# Fitting an antibody around an acetyltransferase's phenylalanine

A phenylalanine on a helix is the landmark of this site on an NH2-acetyltransferase from the Terrabacteria group. An antibody Fv was modelled against it and the surrounding strands and loops.

Target sequence: MTQDAQVINNEAKNRYEIRLNGQVVGRADYQLEGDTLIFTHTEVEEGHEGQGLGSELVGVALDDARTQGLQVVPACPFVAAFIREHPEYADLVPQEGEGGF

Starting design: VH: QVQLVESGGGVVRPGRSLRLSCAASGFTFRYYQMNWVRQAPGKGLEWVAYIEAGGEEKYYRDSVKGRFTISRDDSKNTLYLQMNSLRTEDTAVYYCAREGWGVEGEDGPIEGDVVWGLGTTVTVSS VL: DIVMTQSPLSLSVTPGEPASISCRSSQSVQDFDGLSLLDWYLQKPGHSPQLLIYLASDRASGVPDRFSGSGSGTEYTLKISRVEAEDVGVYYCMQTHHDRYTFGQGTKLEIK

This is the structural model for those sequences.
Amino acid sequence: MTQDAQVINNEAKNRYEIRLNGQVVGRADYQLEGDTLIFTHTEVEEGHEGQGLGSELVGVALDDARTQGLQVVPACPFVAAFIREHPEYADLVPQEGEGGF
Amino acid sequence: QVQLVESGGGVVRPGRSLRLSCAASGFTFRYYQMNWVRQAPGKGLEWVAYIEAGGEEKYYRDSVKGRFTISRDDSKNTLYLQMNSLRTEDTAVYYCAREGWGVEGEDGPIEGDVVWGLGTTVTVSS
Amino acid sequence: DIVMTQSPLSLSVTPGEPASISCRSSQSVQDFDGLSLLDWYLQKPGHSPQLLIYLASDRASGVPDRFSGSGSGTEYTLKISRVEAEDVGVYYCMQTHHDRYTFGQGTKLEIK
Repeated sequence: MTQDAQVINNEAKNRYEIRLNGQVVGRADYQLEGDTLIFTHTEVEEGHEGQGLGSELVGVALDDARTQGLQVVPACPFVAAFIREHPEYADLVPQEGEGGF
Repeated sequence: QVQLVESGGGVVRPGRSLRLSCAASGFTFRYYQMNWVRQAPGKGLEWVAYIEAGGEEKYYRDSVKGRFTISRDDSKNTLYLQMNSLRTEDTAVYYCAREGWGVEGEDGPIEGDVVWGLGTTVTVSS
Repeated sequence: DIVMTQSPLSLSVTPGEPASISCRSSQSVQDFDGLSLLDWYLQKPGHSPQLLIYLASDRASGVPDRFSGSGSGTEYTLKISRVEAEDVGVYYCMQTHHDRYTFGQGTKLEIK
């Protein structure tokens, strides 16, 4: 039996967590306001960098947000960059009141 | 349109305090990380502090840590910099800056870019 | 703090010719997944800074395609394929990887 990374939504702490062998090794903090999920901070713990854990964490979180019909505000640099690399998630981002052209 | 307007600069003696304000308009202020950046006369740009969206985490350059406090009031769309124990080396133009997301969709840009204010001048002089 | 070192500190360029500015960091500015958290700014005389490039290589909205960025790890480059009179100003690199952001010293670009 292989042990894989697991992403969960820890609603009590307002964060998605990525866990290896039950241990939290990364998180994406958020604020939920109505139907809008505002990601404010993302990190992967020291010693676990360079393994794609941050991308797996955020990818699952955004898939979950879509399933729940939520909009996503990428208020942290990592989630913003992830959406740029994965433009299929760009439709989750609110467009009202934002400049851009 | 997106706009940032700084105020609260002035001329003060060393050891005194000033509070800078940055009034934001034209965008959803609470969605963005915000920065203060300064520029001494004839010198380069120097980052001072940043505050995350939501306001939980704040970061400071070493030379101002313990003296300056960044804060935000999302209900007033205003960013603040409280500057205590001012020194002559704090003399600069202080800019308020919104971090951008850089997100683009298939049909072009979806969200706003980095935005800077015009700055407010702080002079600390004996 | 991460020290950002630009070179050269001053450029004098004939219009239509290329320019290149390098930025070296004292440690990697790539995040935990390898994204380069490195921006380039231009400050034109008498103006606030304007973003040119973010994430090392992505052009900001409205920035002409004659500007390009590249690099990884600790070494980054801004290139202008054909310098125009409107490109005059001071260019800065900035890292946003560490919890204390830092700018390079600036590179002044002038027209010959």

Every structure and change in binding described here was computed, so each is a plausible estimate and none is a measurement. Binder residues carry a VH or VL label, and unlabelled residues, such as that landmark Phe78, belong to the target. Numbering runs sequentially along each chain. Each variant was built on and compared with the incumbent, the best design up to that point.

## The VH tryptophan and the VL aspartates

The VH W101M plus VL S61T variant was predicted to bind less avidly than the incumbent. VH Trp101, in CDR-H3, had rested against Val73, Pro74 and Val93, whereas methionine reached Pro74 and Ala75. VL position 61 made no lasting contact as either residue. Losing a broad ring from a hydrophobic patch was a plausible cause, but the swaps were never separated.

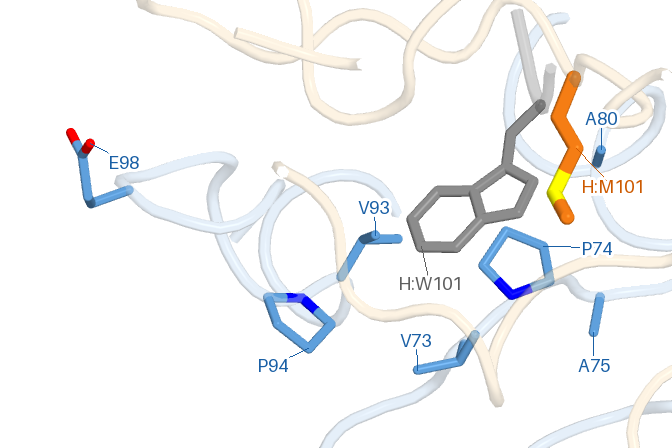
VH W101M near Val73, Pro74, Ala75 and Val93, with the old side chain gray, the new one orange and target residues blue. The close-ups each come from a single predicted structure, whose polar contacts are dashed; the text goes by what most predictions agree on, which may be fewer bonds.

What VL D33L did to predicted binding was weaken it severely. VL Asp33, in CDR-L1, had hydrogen-bonded to the backbone and side chain of Ser55 while leaning on Phe78. Leucine's side chain cannot accept hydrogen bonds, which may explain the loss, though the variant could not be placed reliably on the target.

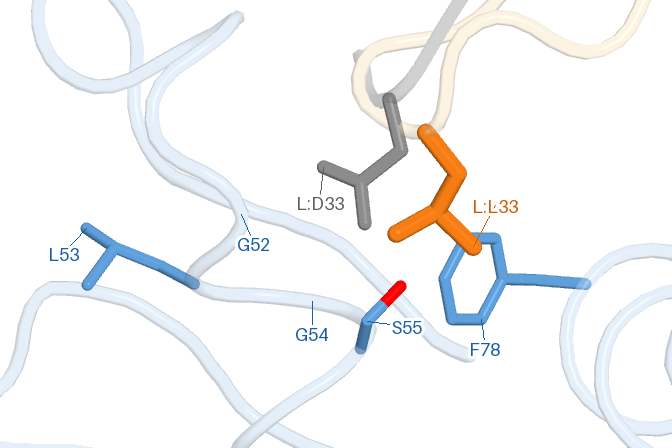
VL D33L, laid onto the earlier design's pose, beside Gly54, Ser55 and Phe78.

The binder was next altered by VL D58S, and its modelled grip stayed about the same. VL Asp58, in CDR-L2, had formed a salt bridge with Arg84, while serine found no regular partner. The bridge apparently contributed little, as often happens when water competes for both charges. The incumbent kept its aspartate.

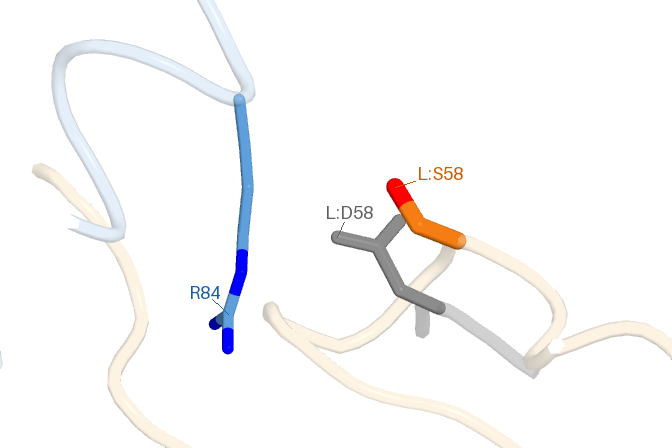
VL D58S beside Arg84.

## The VH loops and the edge of Phe78

The VH G102P variant showed better predicted binding and became the incumbent. Glycine had only grazed Arg84, but with proline this CDR-H3 position made a backbone hydrogen bond to it. VH Trp101 also gained Ala75, while VL Phe32 lost Gly54 and VL Asp33 lost its bond to the Ser55 side chain. Proline restricts the backbone and may have steadied the loop.

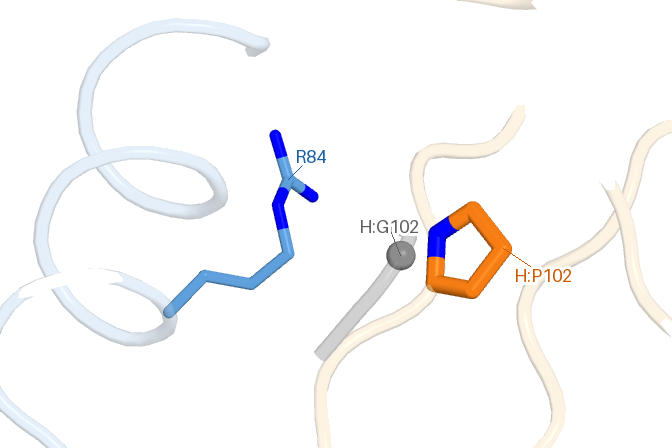
VH G102P beside Arg84.

The computed outcome of VH Y32R was a loss of binding. Neither tyrosine nor arginine held a steady target contact from this CDR-H1 position, so the contacts did not explain the result. The ring may have helped support the binder's own loops.

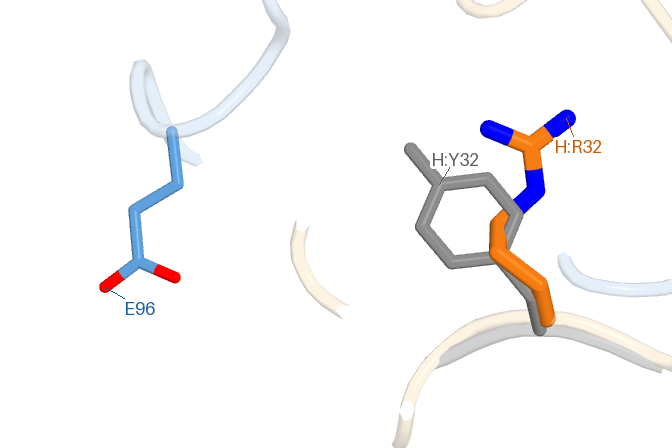
VH Y32R near Glu96.

When introduced into the incumbent, VL D31V sharply impaired predicted binding. VL Asp31 had merely brushed Phe78, yet the valine variant had no dependable placement on the target. So faint a contact hardly accounted for the loss. Perhaps the aspartate helped shape CDR-L1 in a way that branched, nonpolar valine could not.

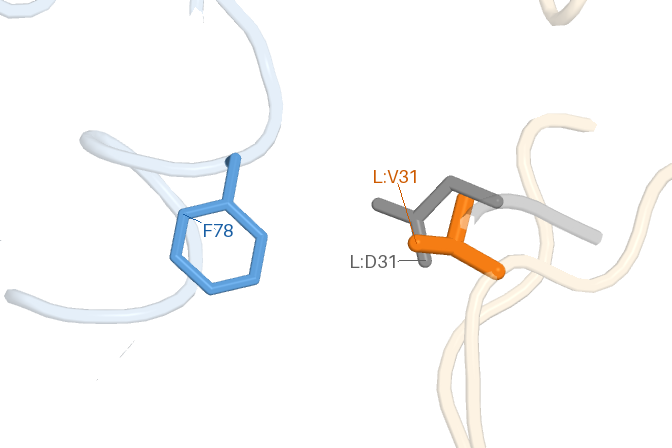
VL D31V, laid onto the earlier design's pose, near Phe78.

The VH E56G variant was expected to bind more avidly than the incumbent, and it took over. Both residues at this CDR-H2 position only skimmed Gln31, leaving the gain unexplained by contacts. Shedding a negative charge near an acidic target might have helped, as might a more flexible turn.

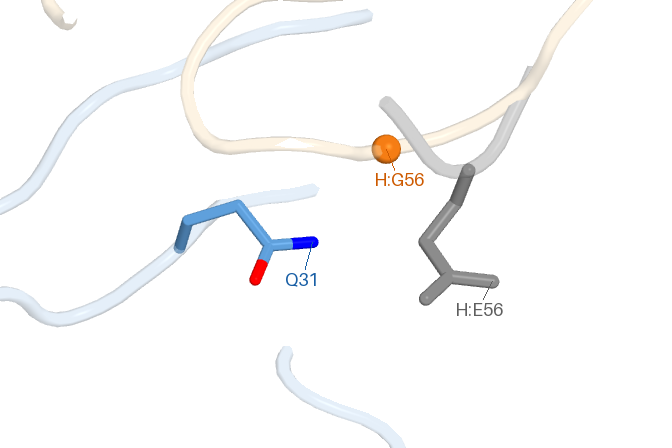
VH E56G near Gln31.

## The Gln95 and Glu96 loop

Together, VH E106P and VH G112R strengthened modelled binding, and both CDR-H3 swaps were carried forward. VH Glu106 had lacked a stable partner, whereas proline settled against Gln95. VH position 112 had no steady contact before or after. Meanwhile, VH Trp101 lost Ala75, VH Val103 lost Ala80 and VH Ile110 lost Val93. A stiffer loop or a less negative binder could have been responsible, and neither swap could be credited alone.

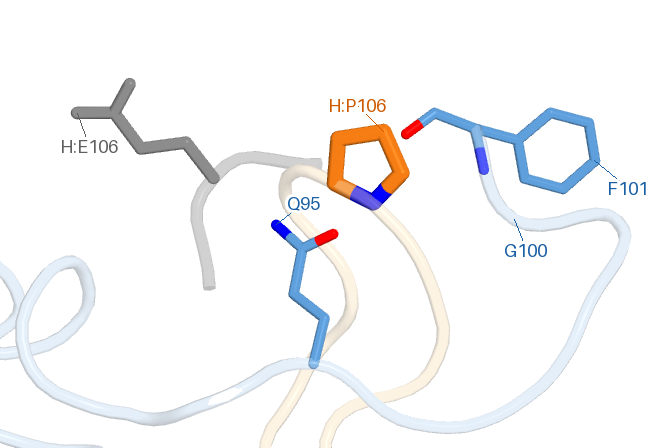
VH E106P near Gln95, Gly100 and Phe101, with the old binder laid onto the new pose.

With VH T28F, the binder's predicted grip loosened drastically. VH Thr28, in CDR-H1, had hydrogen-bonded to Glu96 through both its backbone and its side chain. The variant yielded no trustworthy pose. Phenylalanine removed the hydroxyl and added a bulky ring, probably a poor trade beside a carboxylate.

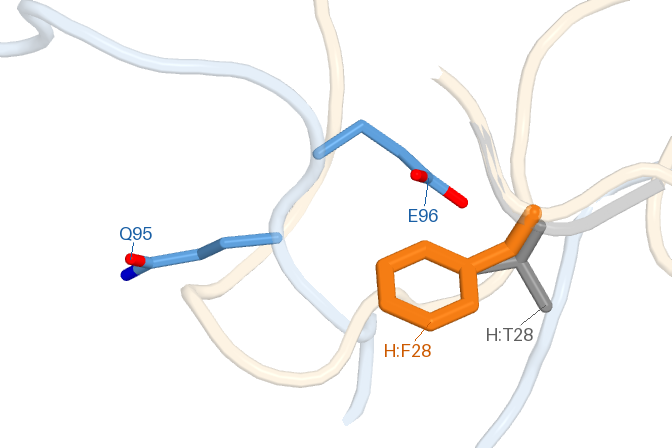
VH T28F, laid onto the earlier design's pose, beside Gln95 and Glu96.

The VH Y32H variant showed poorer computed binding. In this incumbent VH Tyr32 lay against Glu96, while histidine made only glancing contact with the target's Phe101. VH Pro102 regained a backbone bond to Arg84 that had lapsed, but this did not compensate. With arginine also unfavorable, the position seemed to prefer tyrosine's large, neutral ring.

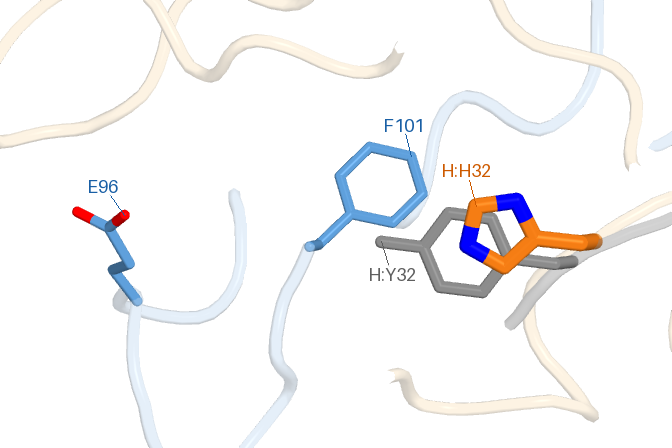
VH Y32H near Glu96 and Phe101.

## CDR-L1 and the helices

For VH P102N combined with VL L35D, the predicted outcome was a large loss. VH Pro102 had lightly touched Glu96, and asparagine held no contact. VL Leu35 had covered Pro77 and Ala81, whereas aspartate sat near the like-charged Glu85. The pose shifted: VL Asp33 bonded to Ser55, VL Tyr54 met Arg84 and VH Pro106 left Gln95. Charge repulsion and a looser CDR-H3 were both possible causes, which this pairing could not distinguish.

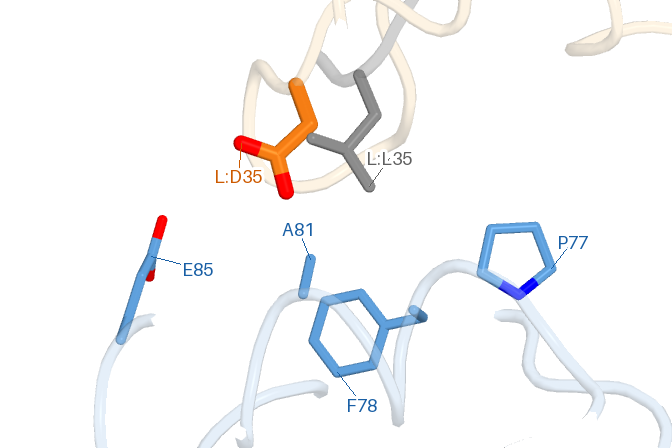
VL L35D among Pro77, Phe78, Ala81 and Glu85.

Introducing VL D33E had essentially no effect on predicted binding, and the incumbent stayed. By now VL Asp33 simply rested on Phe78. The longer glutamate kept that contact, reached Gly52 and Gly54, and hydrogen-bonded to the backbones of Leu53, Gly54 and Ser55 and to the Ser55 side chain. Either acid seemed to suit the spot, with the extra bonds perhaps offset by the cost of ordering a longer side chain.

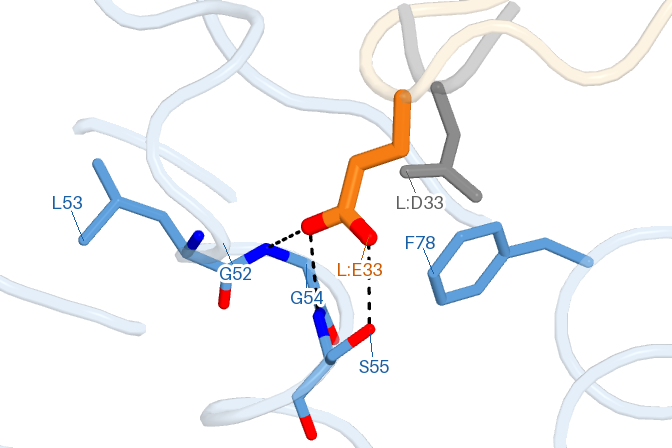
VL D33E beside Gly52, Leu53, Gly54, Ser55 and Phe78.

## The target's strands

The VH R30K variant was likely to bind about as well as the incumbent, by prediction, and was not adopted. VH Arg30 had formed a salt bridge with Glu33 in the starting design, but now only grazed Glu33 and Ile38. Lysine did likewise and preserved the charge. VH Pro106 lost its Gln95 contact at no evident cost.

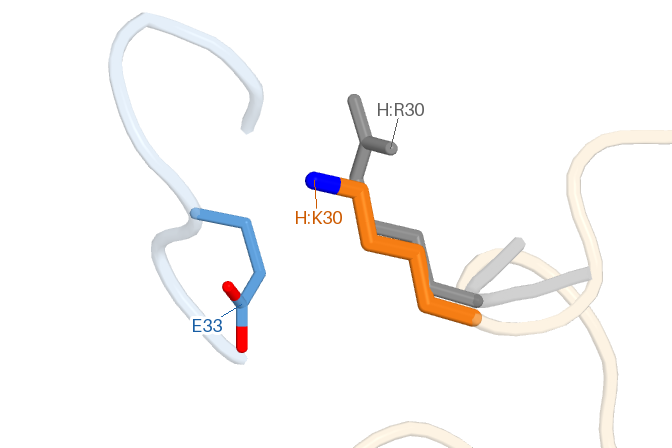
VH R30K near Glu33.

What VH E52M did to modelled binding was weaken it. VH Glu52, in CDR-H2, had pressed against Thr40, while methionine sat loosely by Thr40 and His41. CDR-H3 gained contacts with Ala80, Ile83 and Arg84, but VL Leu35 lost Ala81 and VL Asp58 lost its salt bridge. The cost may have come from the looser fit at Thr40 or from this wider rearrangement.

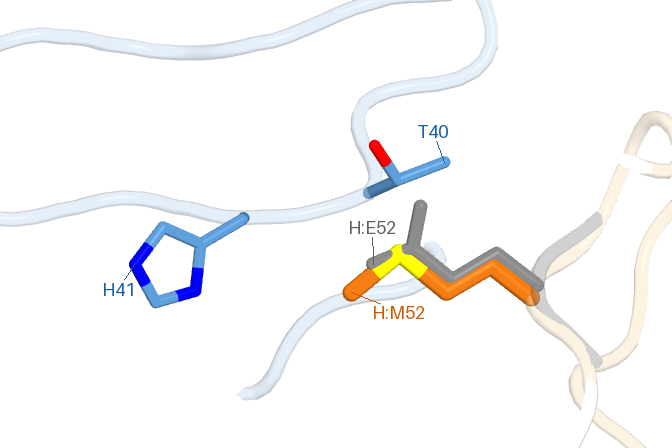
VH E52M beside Thr40 and His41.

## The helix face from Pro77 to Glu85

The binder was then altered by VL L35D alone, and its predicted grip loosened greatly. Leucine's contacts with Pro77 and Ala81 gave way to a salt bridge with Arg84, uncomfortably close to Glu85. VH Tyr31 and VH Tyr32 picked up the target's Phe101, but VH Tyr32 lost Glu96 and VL Phe32 lost Glu43. The aspartate was thus enough for a large loss without VH P102N, probably because it replaced nonpolar packing with a conflicted charge.

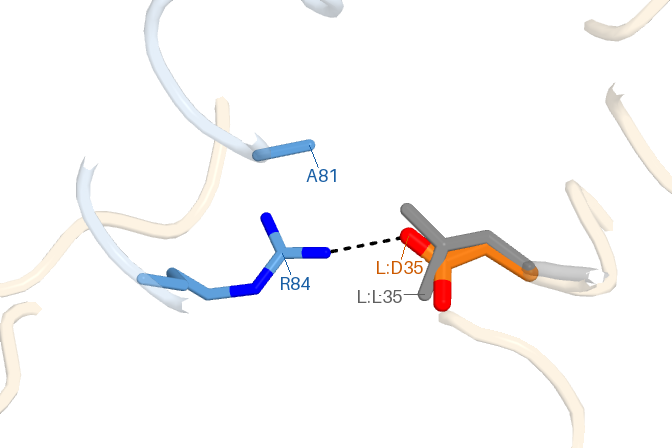
VL L35D near Ala81 and Arg84, with the old binder laid onto the new pose.

The VL D33Y variant showed far poorer computed binding. Tyrosine kept aspartate's contact with Phe78 and added Glu85, but the binder shifted. VH Tyr31 lost Ile38, VH Tyr32 lost Glu96 and VH Val103 lost Val93. Since leucine had also fared badly and glutamate was tolerated, the missing carboxylate was a likelier common cause than bulk alone.

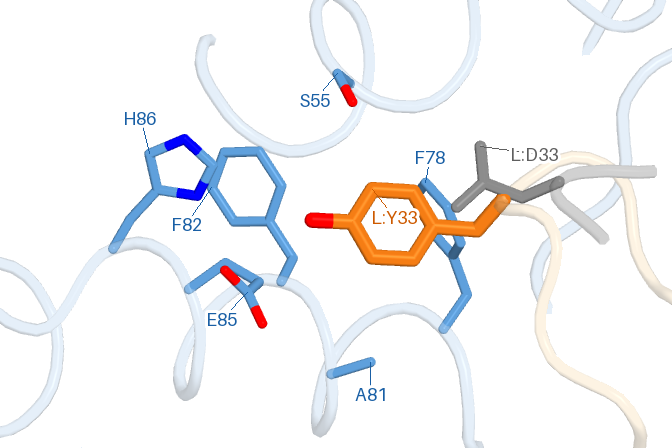
VL D33Y among Ser55, Phe78, Phe82 and Glu85.

The predicted outcome of VL L35E was a large loss of binding. Like aspartate, glutamate gave up Pro77 and Ala81, bridged to Arg84 and approached Glu85. VH Tyr31 also lost Pro94, and VH Tyr32 lost Glu96. Extra reach apparently could not make an acid suit this patch.

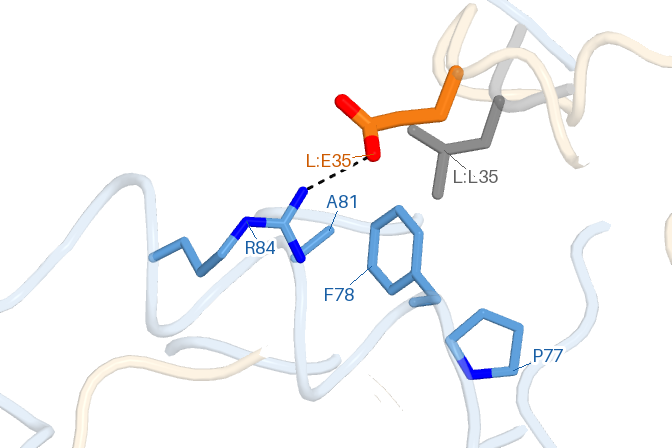
VL L35E among Pro77, Phe78, Ala81 and Arg84.

## The whole interface

The best design overall carried VH E56G, G102P, E106P and G112R, with VL unchanged. It was predicted to bind far better than the start, through a confidently modelled interface.

Final design: VH: QVQLVESGGGVVRPGRSLRLSCAASGFTFRYYQMNWVRQAPGKGLEWVAYIEAGGGEKYYRDSVKGRFTISRDDSKNTLYLQMNSLRTEDTAVYYCAREGWPVEGPDGPIERDVVWGLGTTVTVSS VL: DIVMTQSPLSLSVTPGEPASISCRSSQSVQDFDGLSLLDWYLQKPGHSPQLLIYLASDRASGVPDRFSGSGSGTEYTLKISRVEAEDVGVYYCMQTHHDRYTFGQGTKLEIK

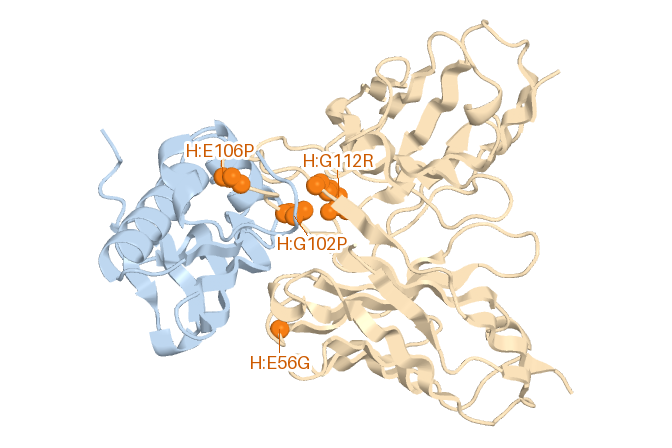
The final complex, with the target pale blue, the binder pale orange and side chains that differ from the start as orange spheres.

Around Phe78, the predictions favored a precise mix of acidic and nonpolar side chains: aspartate at VL 31, either acid at VL 33, and leucine at VL 35 over Pro77 and Ala81. VL Phe32, never swapped, linked Phe78 to the strand from Thr42 to Val44.

On the VH side, they favored a hydrogen-bonding VH Thr28 and an aromatic VH Tyr32 at Glu96, with VH Glu52 against Thr40. VH Trp101, which ended on Pro77 and Ala80, was probably worth keeping, while the untested VH Tyr31 and VH Ile110 covered patches around Val73 and Ile83. Glycine at VH 56, proline at VH 102 and the pairing of VH Pro106 with VH Arg112 all improved computed binding.

The predictions disfavored acids at VL 35, hydrophobic replacements for VL Asp31 or VL Asp33, and a bulky ring at VH 28. They rewarded side chains that suited their whole neighborhood, and an added salt bridge or hydrogen bond was no guarantee of a gain.